# Side-chain swaps in a minibinder against a Caenorhabditis F-box domain-containing protein

Target, the F-box domain-containing protein: MSNRDTFRFLDLPIVVTRNVLSTMDSFDIFWLNLLEGRIKESVEWVKQRFPEIERIHIHGPNVPQKDVQYILDNITPTNKLRITAETNEKLPLKIEGTFEQIRIGSGSWITVDHAMNFNFPYVALMGTIITNQELNMILKNWIDMKCHLNTKQLEINLMDRKNFLDTVLEKIPYKKGQPIVPVNPYHSLVEGEYDIKRSDGLTASIYICEGPQGLEMGLKTKD

Starting binder: SFLILNVANKTTAEQVERFIRFLERLRRRVKDPEIRESIQKFIDDVKEELDEDPDDAPLIYILII

Predicted starting complex, target first:
């Protein structure tokens, strides 16, 4: 079978094609322009050329939910899944896999039950409608070892910083801790850290930071 | 609609920086303000990921516009 025939089917412009076809070992960068309704051909092309994909990032404005779901159903990363696509429907994405990290940037479809079921070492959920009361519920379930058993770091958007201690930490014992959250140019510590303890003795730091999408509550285990 | 893929078996910081420069050029050529804003958000997100953990840069970037 000719690679030339497959390549023509994707309708790539010559300039974009040249930028995609890197000749460097181990590094192939591809830029594909696809017409509406061609997501299946693009995914098949990726699968044929890259039998194992470690990390994937899906982005776009007003993307059909079915297109994001099709990519997820046909490409499973081994390590990291990042979804910042804004879908045109509020239907939950079906996400399966045993990867290390998940980041969801437009999570308006995420319920508190979904959030508790993302049992990965690193979980970041942004753009959700999860309230402070529901964050309190997540923390209480974590304390009781009913969720996030394998999670080392959890970040969820914080809708309202006002009365954080009286809402998110309501009836949760805590101690003021020493800052351990790394400073970087895109996140800054706003409040914290507050140490809480899981029923088996594991300690986690709770903190508030400002990120590119606004305020976030974080939970980071201290091992 | 257009689908832009950046796929690599192993991604270096230099390759991600080249991808960022490509996205910046693309944004300047796109006239639709909503799409320009979305491309800028994507650029910012890719930069953040690179600065936080350059060894964890995504191997596949899929931009749907």
């Amino acid at each position: 079978m000719s690679n030339r025939d497959t390549f023509r089917f994707l309708d790539l412009p010559i300039v974009v094609t040249r930028n995609v076809l890197s000749t460097m070992d181990s590094f192939d960068i591809f830029w594909l322009n696809l017409l509406e309704g061609r997501i299946k051909e693009s995914v098949e092309w990726v699968k044929q050329r890259f039998p194992e994909i470690e990390r994937i990032h899906i982005h776009g404005p007003n993307v059909p939910q079915k297109d994001v779901q099709y990519i997820l159903d046909n490409i499973t990363p081994t390590n990291k899944l990042r979804i910042t696509a804004e879908t045109n429907e509020k239907l939950p994405l079906k996400i399966e896999g045993t990867f290390e990290q998940i980041r969801i940037g437009s999570g308006s479809w995420i319920t508190v039950d979904h959030a508790m079921n993302f049992n990965f070492p690193y979980v970041a959920l942004m753009g959700t409608i999860i309230t402070n009361q529901e964050l309190n519920m997540i923390l209480k379930n974590w304390i009781d070892m009913k969720c996030h058993l394998n999670t080392k770091q959890l970040e969820i958007n914080l809708m309202d910083r006002k009365n954080f201690l009286d809402t998110v930490l309501e009836k949760i014992p805590y101690k003021k801790g020493q800052p351990i959250v790394p400073v970087n140019p895109y996140h800054s510590l706003v409040e914290g850290e507050y140490d809480i303890k899981r029923s088996d003795g594991l300690t986690a730091s709770i903190y508030i930071c400002e990120g590119p999408q606004g305020l976030e509550m974080g939970l980071k285990t201290k091992d | 609609s257009f689908l832009i893929l950046n796929v690599a078996n192993k991604t270096t910081a230099e390759q991600v920086e080249r991808f960022i420069r490509f996205l910046e050029r693309l944004r300047r050529r796109v006239k639709d303000p909503e799409i320009r804003e979305s491309i800028q958000k994507f650029i910012d997100d890719v930069k953040e990921e690179l600065d936080e953990d350059p060894d964890d840069a995504p191997l596949i970037y899929i931009l749907i516009i």

All structures and binding outcomes here were predicted computationally, and none was measured.

## Step 1: F2L/L3Y/N6V/I60L

Introducing F2L/L3Y/N6V/I60L raised predicted affinity over the starting design, and this variant became the reference. Binder residue 2 moved from target N33 to the hydrophobic F9, L32 and L34. In the first strand, Y3 kept target I39 and added hydrogen bonds to D67 and the N33 backbone, while V6 traded a backbone bond with target F30 for packing against F27 and F30. In the second strand, L60 preserved the isoleucine's contacts. Better hydrophobic coverage may have helped, but no swap was isolated.

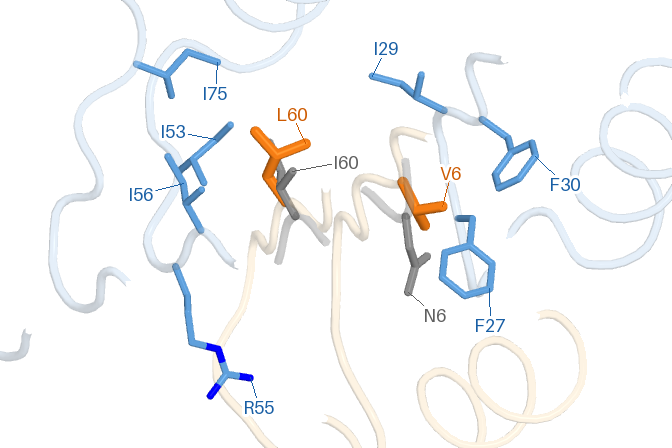
I60L and N6V with target F27, F30, I53 and I56, old side chains in gray, new ones in orange and target residues in blue. Each close-up shows one of several predicted models, with close polar atoms joined by dashes; the text counts only contacts that most of the models share.

## Step 2: L2I/L5Y/F42W/D56Q

Once L2I/L5Y/F42W/D56Q was introduced, the predicted interaction weakened sharply, and the binder could not be placed reliably. In the reference, binder L5 lay against target W31 and S42, binder F42 covered target H57 and H59, and binder D56 paired with target R55 and K80. Larger rings or the lost charge could have been responsible.

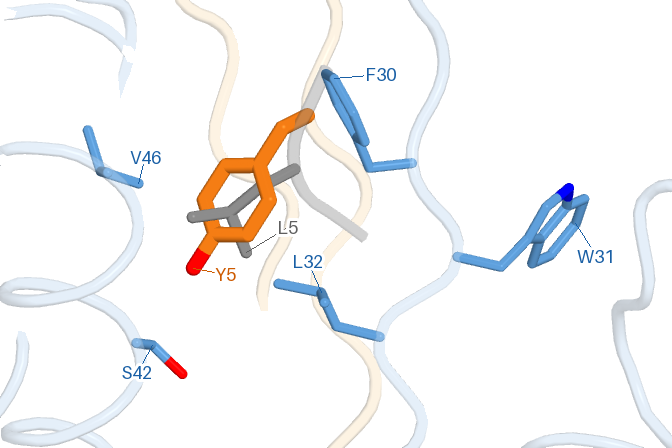
L5Y with target F30, W31, L32, S42 and V46.

## Step 3: I62Y

For I62Y, the predicted result was a large loss relative to the reference. Binder I62, in the second strand, had made backbone hydrogen bonds with target H57 and H59 while resting on I58 and I71. In the shifted pose, tyrosine only grazed target R55. Its long, polar-tipped ring probably did not fit the space that held isoleucine.

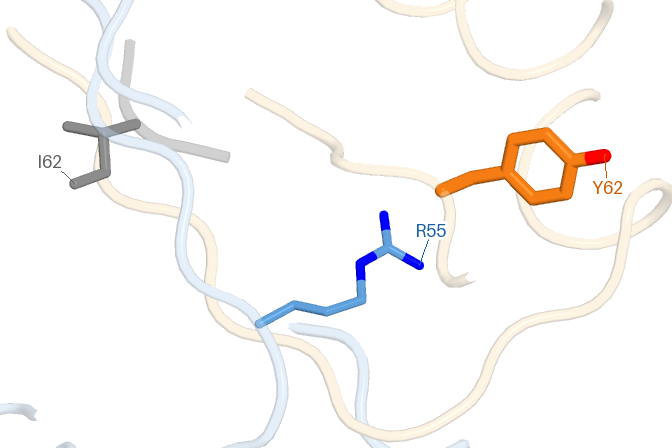
I62Y near target R55, with the old binder laid onto the new pose.

## Step 4: K41H

As for K41H, the binder was predicted to bind about as well as before, and the swap was not kept. The lysine, on the second helix, had only brushed target H59 and E86, and histidine brushed H59 alone, so there was apparently little to lose.

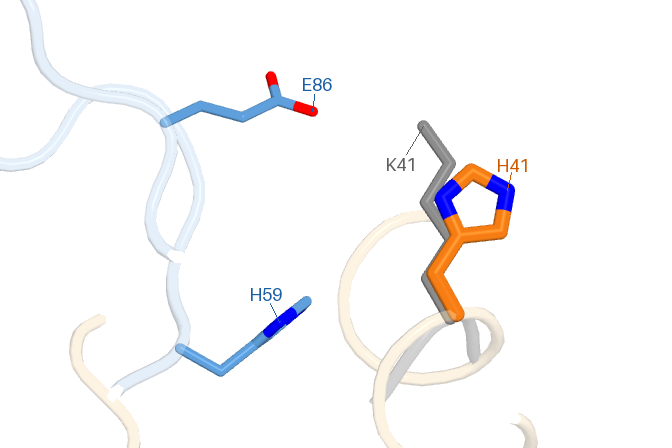
K41H with target H59 and E86.

## Step 5: L60K

Introducing L60K greatly lowered predicted affinity. Binder L60 had nestled against target I53 and I56, its backbone paired with R55 and H57. Lysine instead formed a salt bridge with target D28 in a shifted pose, and binder I62 lost its backbone bond to target H57. The cost of burying a charge likely disrupted the strand pairing.

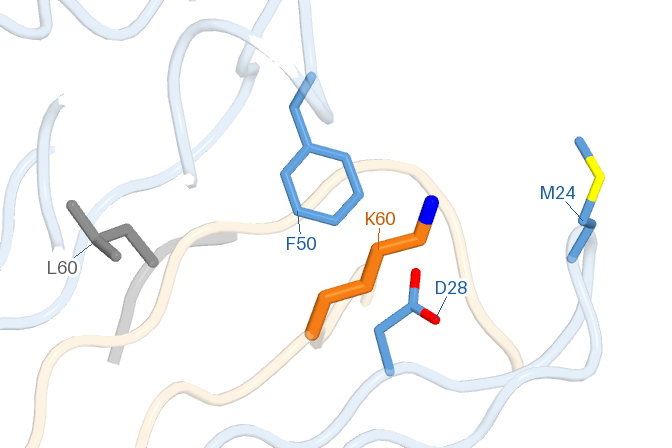
L60K with target M24, D28 and F50, the old binder laid onto the new pose.

## Step 6: L2N/L5F/L63K/I65V

With L2N/L5F/L63K/I65V in place, the modelled interaction weakened severely, leaving no dependable pose. Binder L2 and I65 had both touched target F9, binder L5 had met target W31, and binder L63 had leaned on target H59. Making positions 2 and 63 polar plausibly removed useful packing, though the ring at 5 was also a suspect.

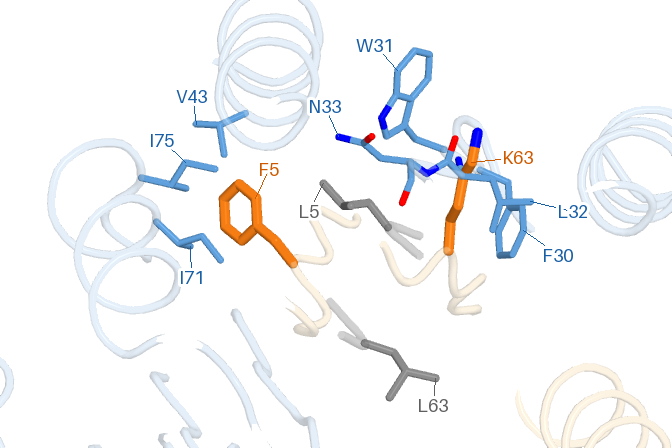
L5F and L63K with target F30, W31, L32 and I71, the variant laid onto the earlier design's pose.

## Step 7: L2F/N9K/F42V/E49N

The L2F/N9K/F42V/E49N variant showed a large predicted loss, again without a trustworthy placement. Phenylalanine at binder position 2 had been tolerated in the starting design, which suggested other causes. Valine at 42 offered less surface for target H57 and H59, and asparagine at 49 could not reproduce the salt bridges to target R55 and R82. Binder N9 had touched target D28.

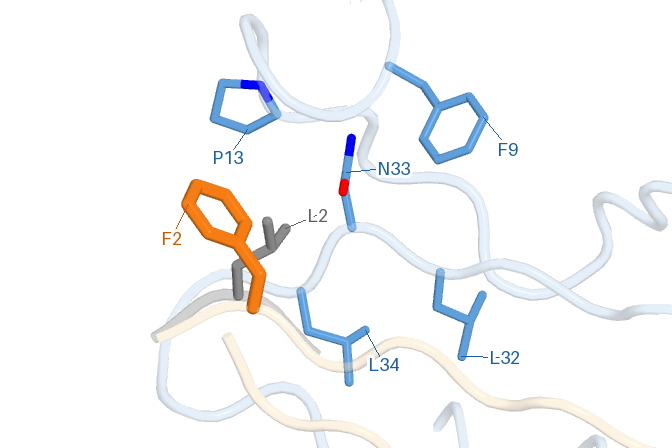
L2F with target F9, P13, L32 and L34.

## Step 8: A8S/V30Q/P58E/I64T

As for A8S/V30Q/P58E/I64T, predicted binding ended up far worse. Binder S8 picked up target F27, but Q30 lost the valine's contact with target F9, and E58 lost the proline's backbone bond to target E54. Binder T64 still met target H59 and V63. An acid near target E52 and E54 may have been repelled, and the salt bridge from binder E49 to target R82 also disappeared.

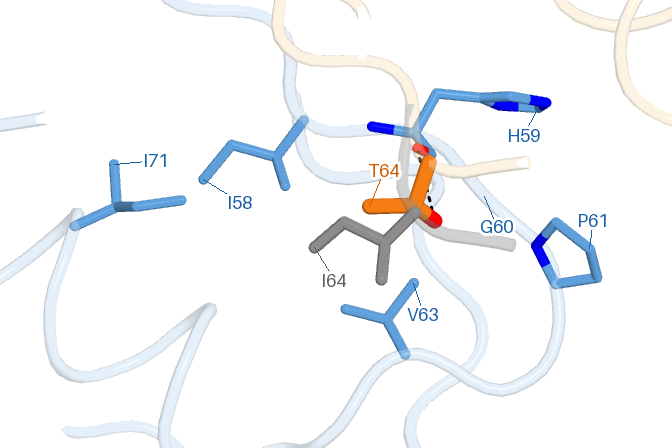
I64T with target I58, H59, V63 and I71.

## Step 9: L59T

Introducing L59T raised predicted affinity substantially, making this the new reference. Both side chains lay against target R55, so the visible gains were in the preceding loop. Binder D53 gained a salt bridge with target R55 and contact with K80, and binder D55 gained a backbone hydrogen bond to target R55. Threonine is small and favors strands, so it may have steadied the second strand and let the acidic loop approach.

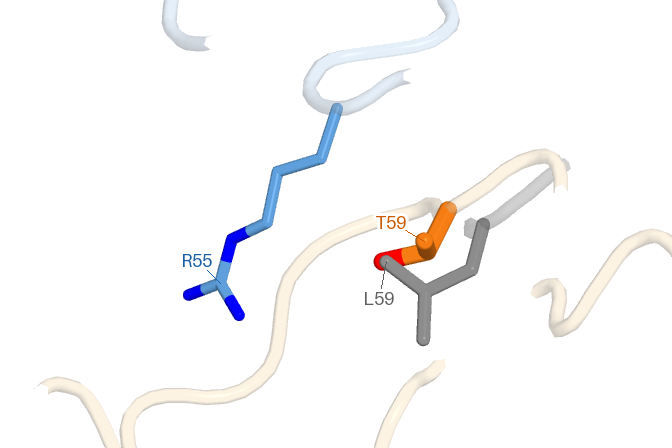
L59T beside target R55.

## Step 10: R25K/E48D/D51F/E52Y

Once R25K/E48D/D51F/E52Y was introduced, the computed interaction weakened. Binder residue 25 stayed peripheral, and D48 kept the salt bridge to target R82. Binder F51 spread over the target loop from V183 to Y186 but gave up the hydrogen bond to Y186, while binder Y52 exchanged a salt bridge with target R103 for a hydrogen bond to N184. The aromatic contacts apparently did not repay these losses, or those elsewhere at target F27 and F50.

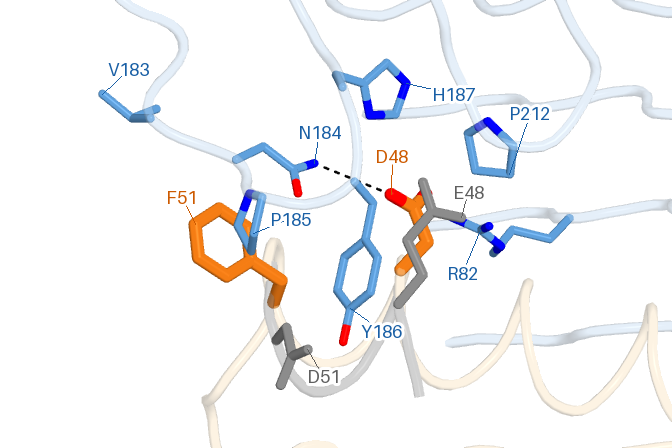
E48D and D51F with target R82, N184, Y186 and P212.

## Step 11: Y3L/L5Q/R29N/S38M

For Y3L/L5Q/R29N/S38M, the prediction was a large loss against the reference. Binder L3 retained only target I39, losing tyrosine's hydrogen bonds to D67 and the L32 backbone. Binder Q5 bonded to target S42 but no longer paired with the F30 backbone. Binder M38 stayed on target H59 and P61, and residue 29 had hardly been involved. A loosened first strand seemed the likeliest explanation.

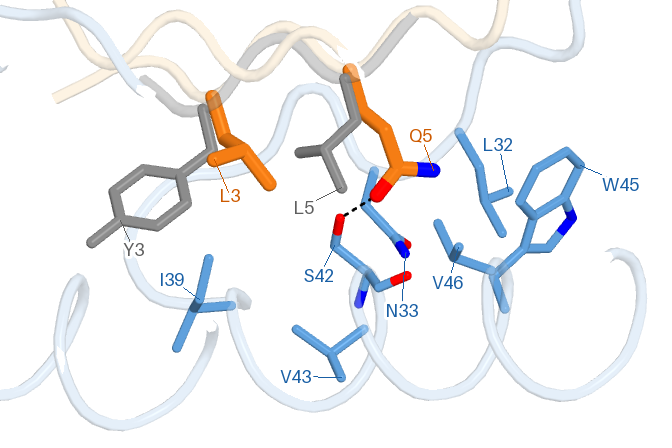
Y3L and L5Q with target L32, I39, S42 and V46.

## Step 12: D45E

With D45E, the binder ended up about level in predicted binding, so the reference stayed. The longer acid reached from the second helix to target H57 and T84 and formed a salt bridge with R82, all of which aspartate had only skimmed. These closer contacts brought no clear benefit.

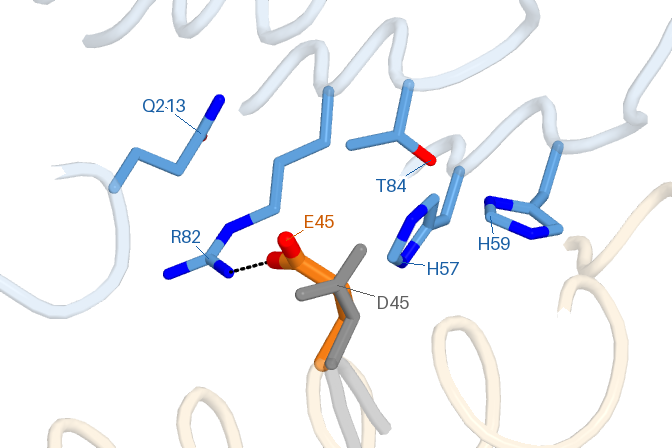
D45E with target H57, R82 and T84.

## Step 13: N9G/T11L/D45E/V46I

Introducing N9G/T11L/D45E/V46I raised predicted affinity, and all four swaps entered the reference. Binder E45 again bridged to target R82, though alone it had been neutral. Binder G9 and I46 only grazed target F50 and H57 respectively, and L11 had no lasting partner. The pose shifted, bringing binder L2, I4 and A8 onto target P64, I39 and F50, while binder Y3 left target I39 and D67. The local contacts did not explain the gain, which may have come from this resettling.

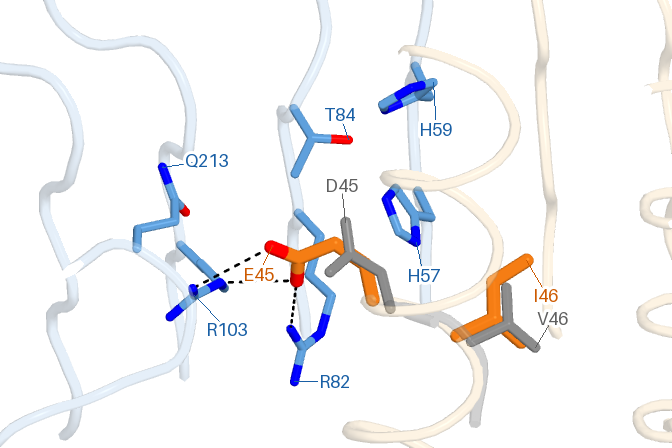
D45E and V46I with target H57, H59, R82 and T84.

## Step 14: R29Q

After R29Q, the predicted interaction persisted essentially unaltered, and the swap was not retained. Neither side chain at this first-helix position held a steady target contact. A new touch between binder Y3 and target L10 made no evident difference.

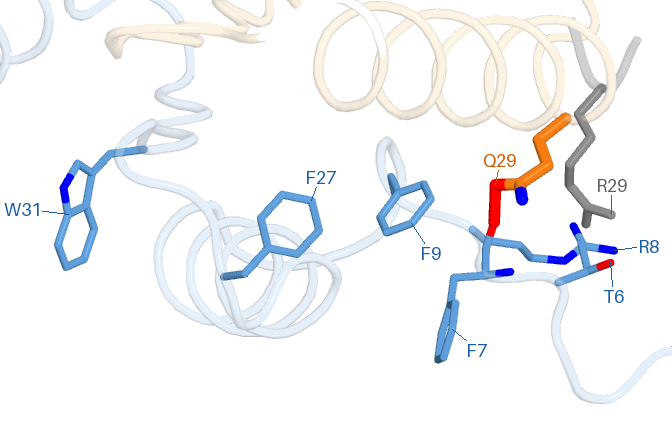
R29Q with target F7, F9, F27 and W31.

## Step 15: A8I/F22S/E49L/D55E

The A8I/F22S/E49L/D55E variant gave a large loss in computed binding, with a shifted pose. Binder residue 8 left target F50, although S22 still touched target M24. Binder L49 stayed against target R82 but could not form a salt bridge. Binder E55 lost the backbone bond to target R55 and sat beside target E54, like charge against like. Poorer charge matching probably contributed.

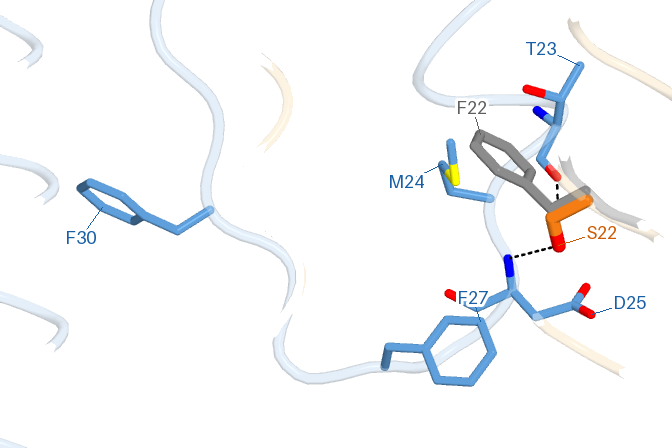
F22S with target T23, M24, F27 and F30.

## Step 16: L5Y/D53W/T59D/L63H

As for L5Y/D53W/T59D/L63H, the binder was predicted to bind far worse, and its pose moved. Binder W53 gave up salt bridges with target R55 and K80 and lay against Q101 and Y122. Binder D59 made new hydrogen bonds but brought its charge close to target E54. Binder Y5 and H63 contacted target W31 and H59 respectively. Disturbed electrostatics around target R55 offered a plausible cause.

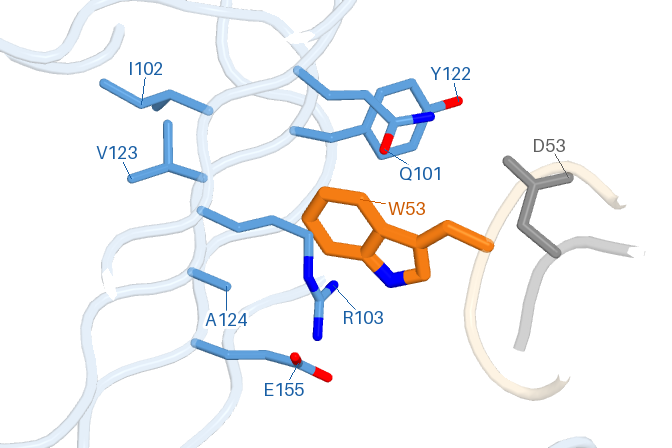
D53W with target Q101, R103 and Y122, the old binder laid onto the new pose.

## Step 17: F19H/F22P/L26I/P58L

Introducing F19H/F22P/L26I/P58L lowered predicted affinity and shifted the pose. Binder L58 kept its backbone bonds and added packing against target F50 and I53. On the first helix, however, residues 22 and 26 lost target M24 and W31, and H19 only skimmed W31. Proline lacks the backbone hydrogen a helix relies on, so P22 may have distorted that segment.

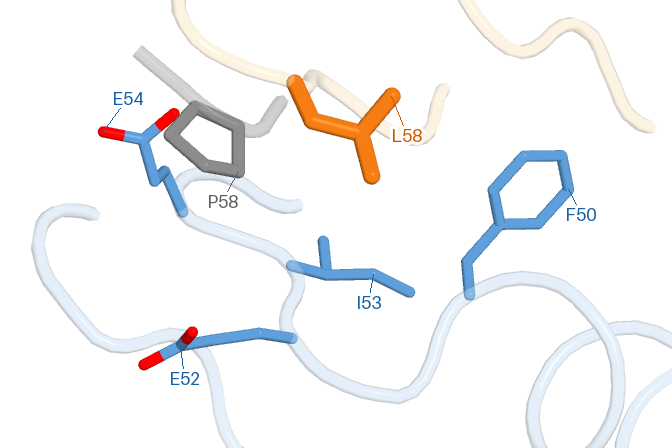
P58L with target F50, E52, I53 and E54.

## Step 18: L26F/E34K/I35H/E48Q

Once L26F/E34K/I35H/E48Q was introduced, the modelled interaction stayed about the same, and the reference stood. Binder residue 26 moved from target W31 to L12. Binder K34 had no steady partner, H35 settled against target P61, and Q48 kept target Y186, suggesting that this last contact did not need a charge.

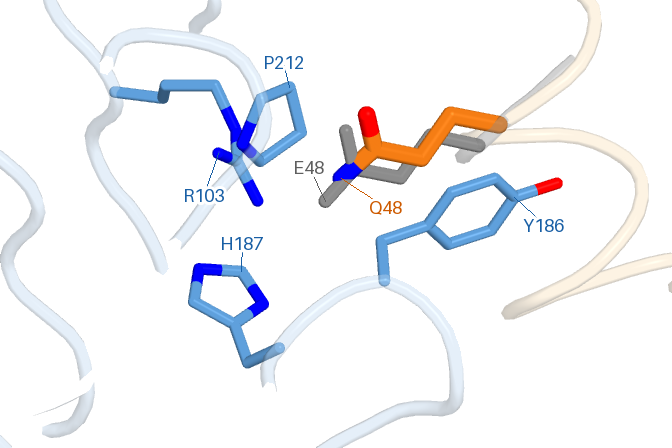
E48Q with target R103, Y186, H187 and P212.

## The best design and what this target wants

The best design came from step 13 and was predicted to bind far better than the start. It carried F2L/L3Y/N6V/N9G/T11L/D45E/V46I/L59T/I60L.

Its sequence: SLYILVVAGKLTAEQVERFIRFLERLRRRVKDPEIRESIQKFIDEIKEELDEDPDDAPTLYILII

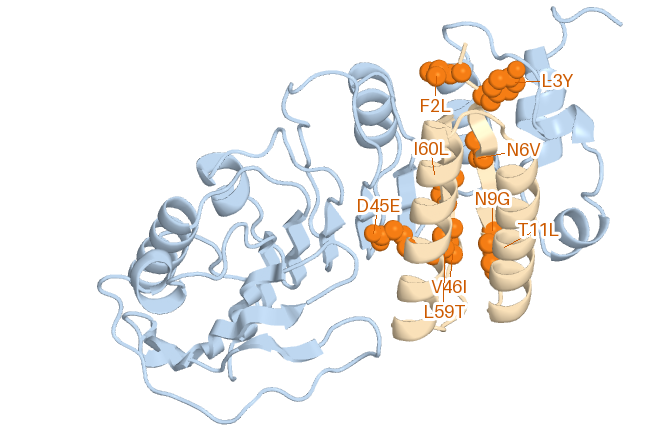
The whole final complex, with the target in pale blue, the binder in pale orange and side chains that differ from the start as orange spheres.

The predictions favored, above all, a second strand spanning binder positions 58 to 64 whose backbone paired with target E54 to H59. Aliphatic side chains suited it: binder L60 against target V46, I53, I56 and I75, binder I62 against target I71, and binder I64 against target V63. Lysine at 60 and tyrosine at 62 each caused a large predicted loss alone, whereas threonine in place of leucine at 59 gave a large gain.

They also favored acids along the second helix and following loop, with binder E49 and E52 facing target R82, binder D53 meeting target R55 and K80, and binder D51 bonding to target Y186. Binder F42 covered target H57 and H59, while the nonpolar binder residues L2, I4 and A8 met target P64, I39 and F50. Binder positions 29, 41 and 45 tolerated the single swaps tried.

The predictions argued against removing the acids at binder positions 49 and 53, adding acids at 58 or 59 near target E54, putting proline in the first helix, and replacing binder L5 or F42. These warnings were less certain, because each came from swaps made in combination.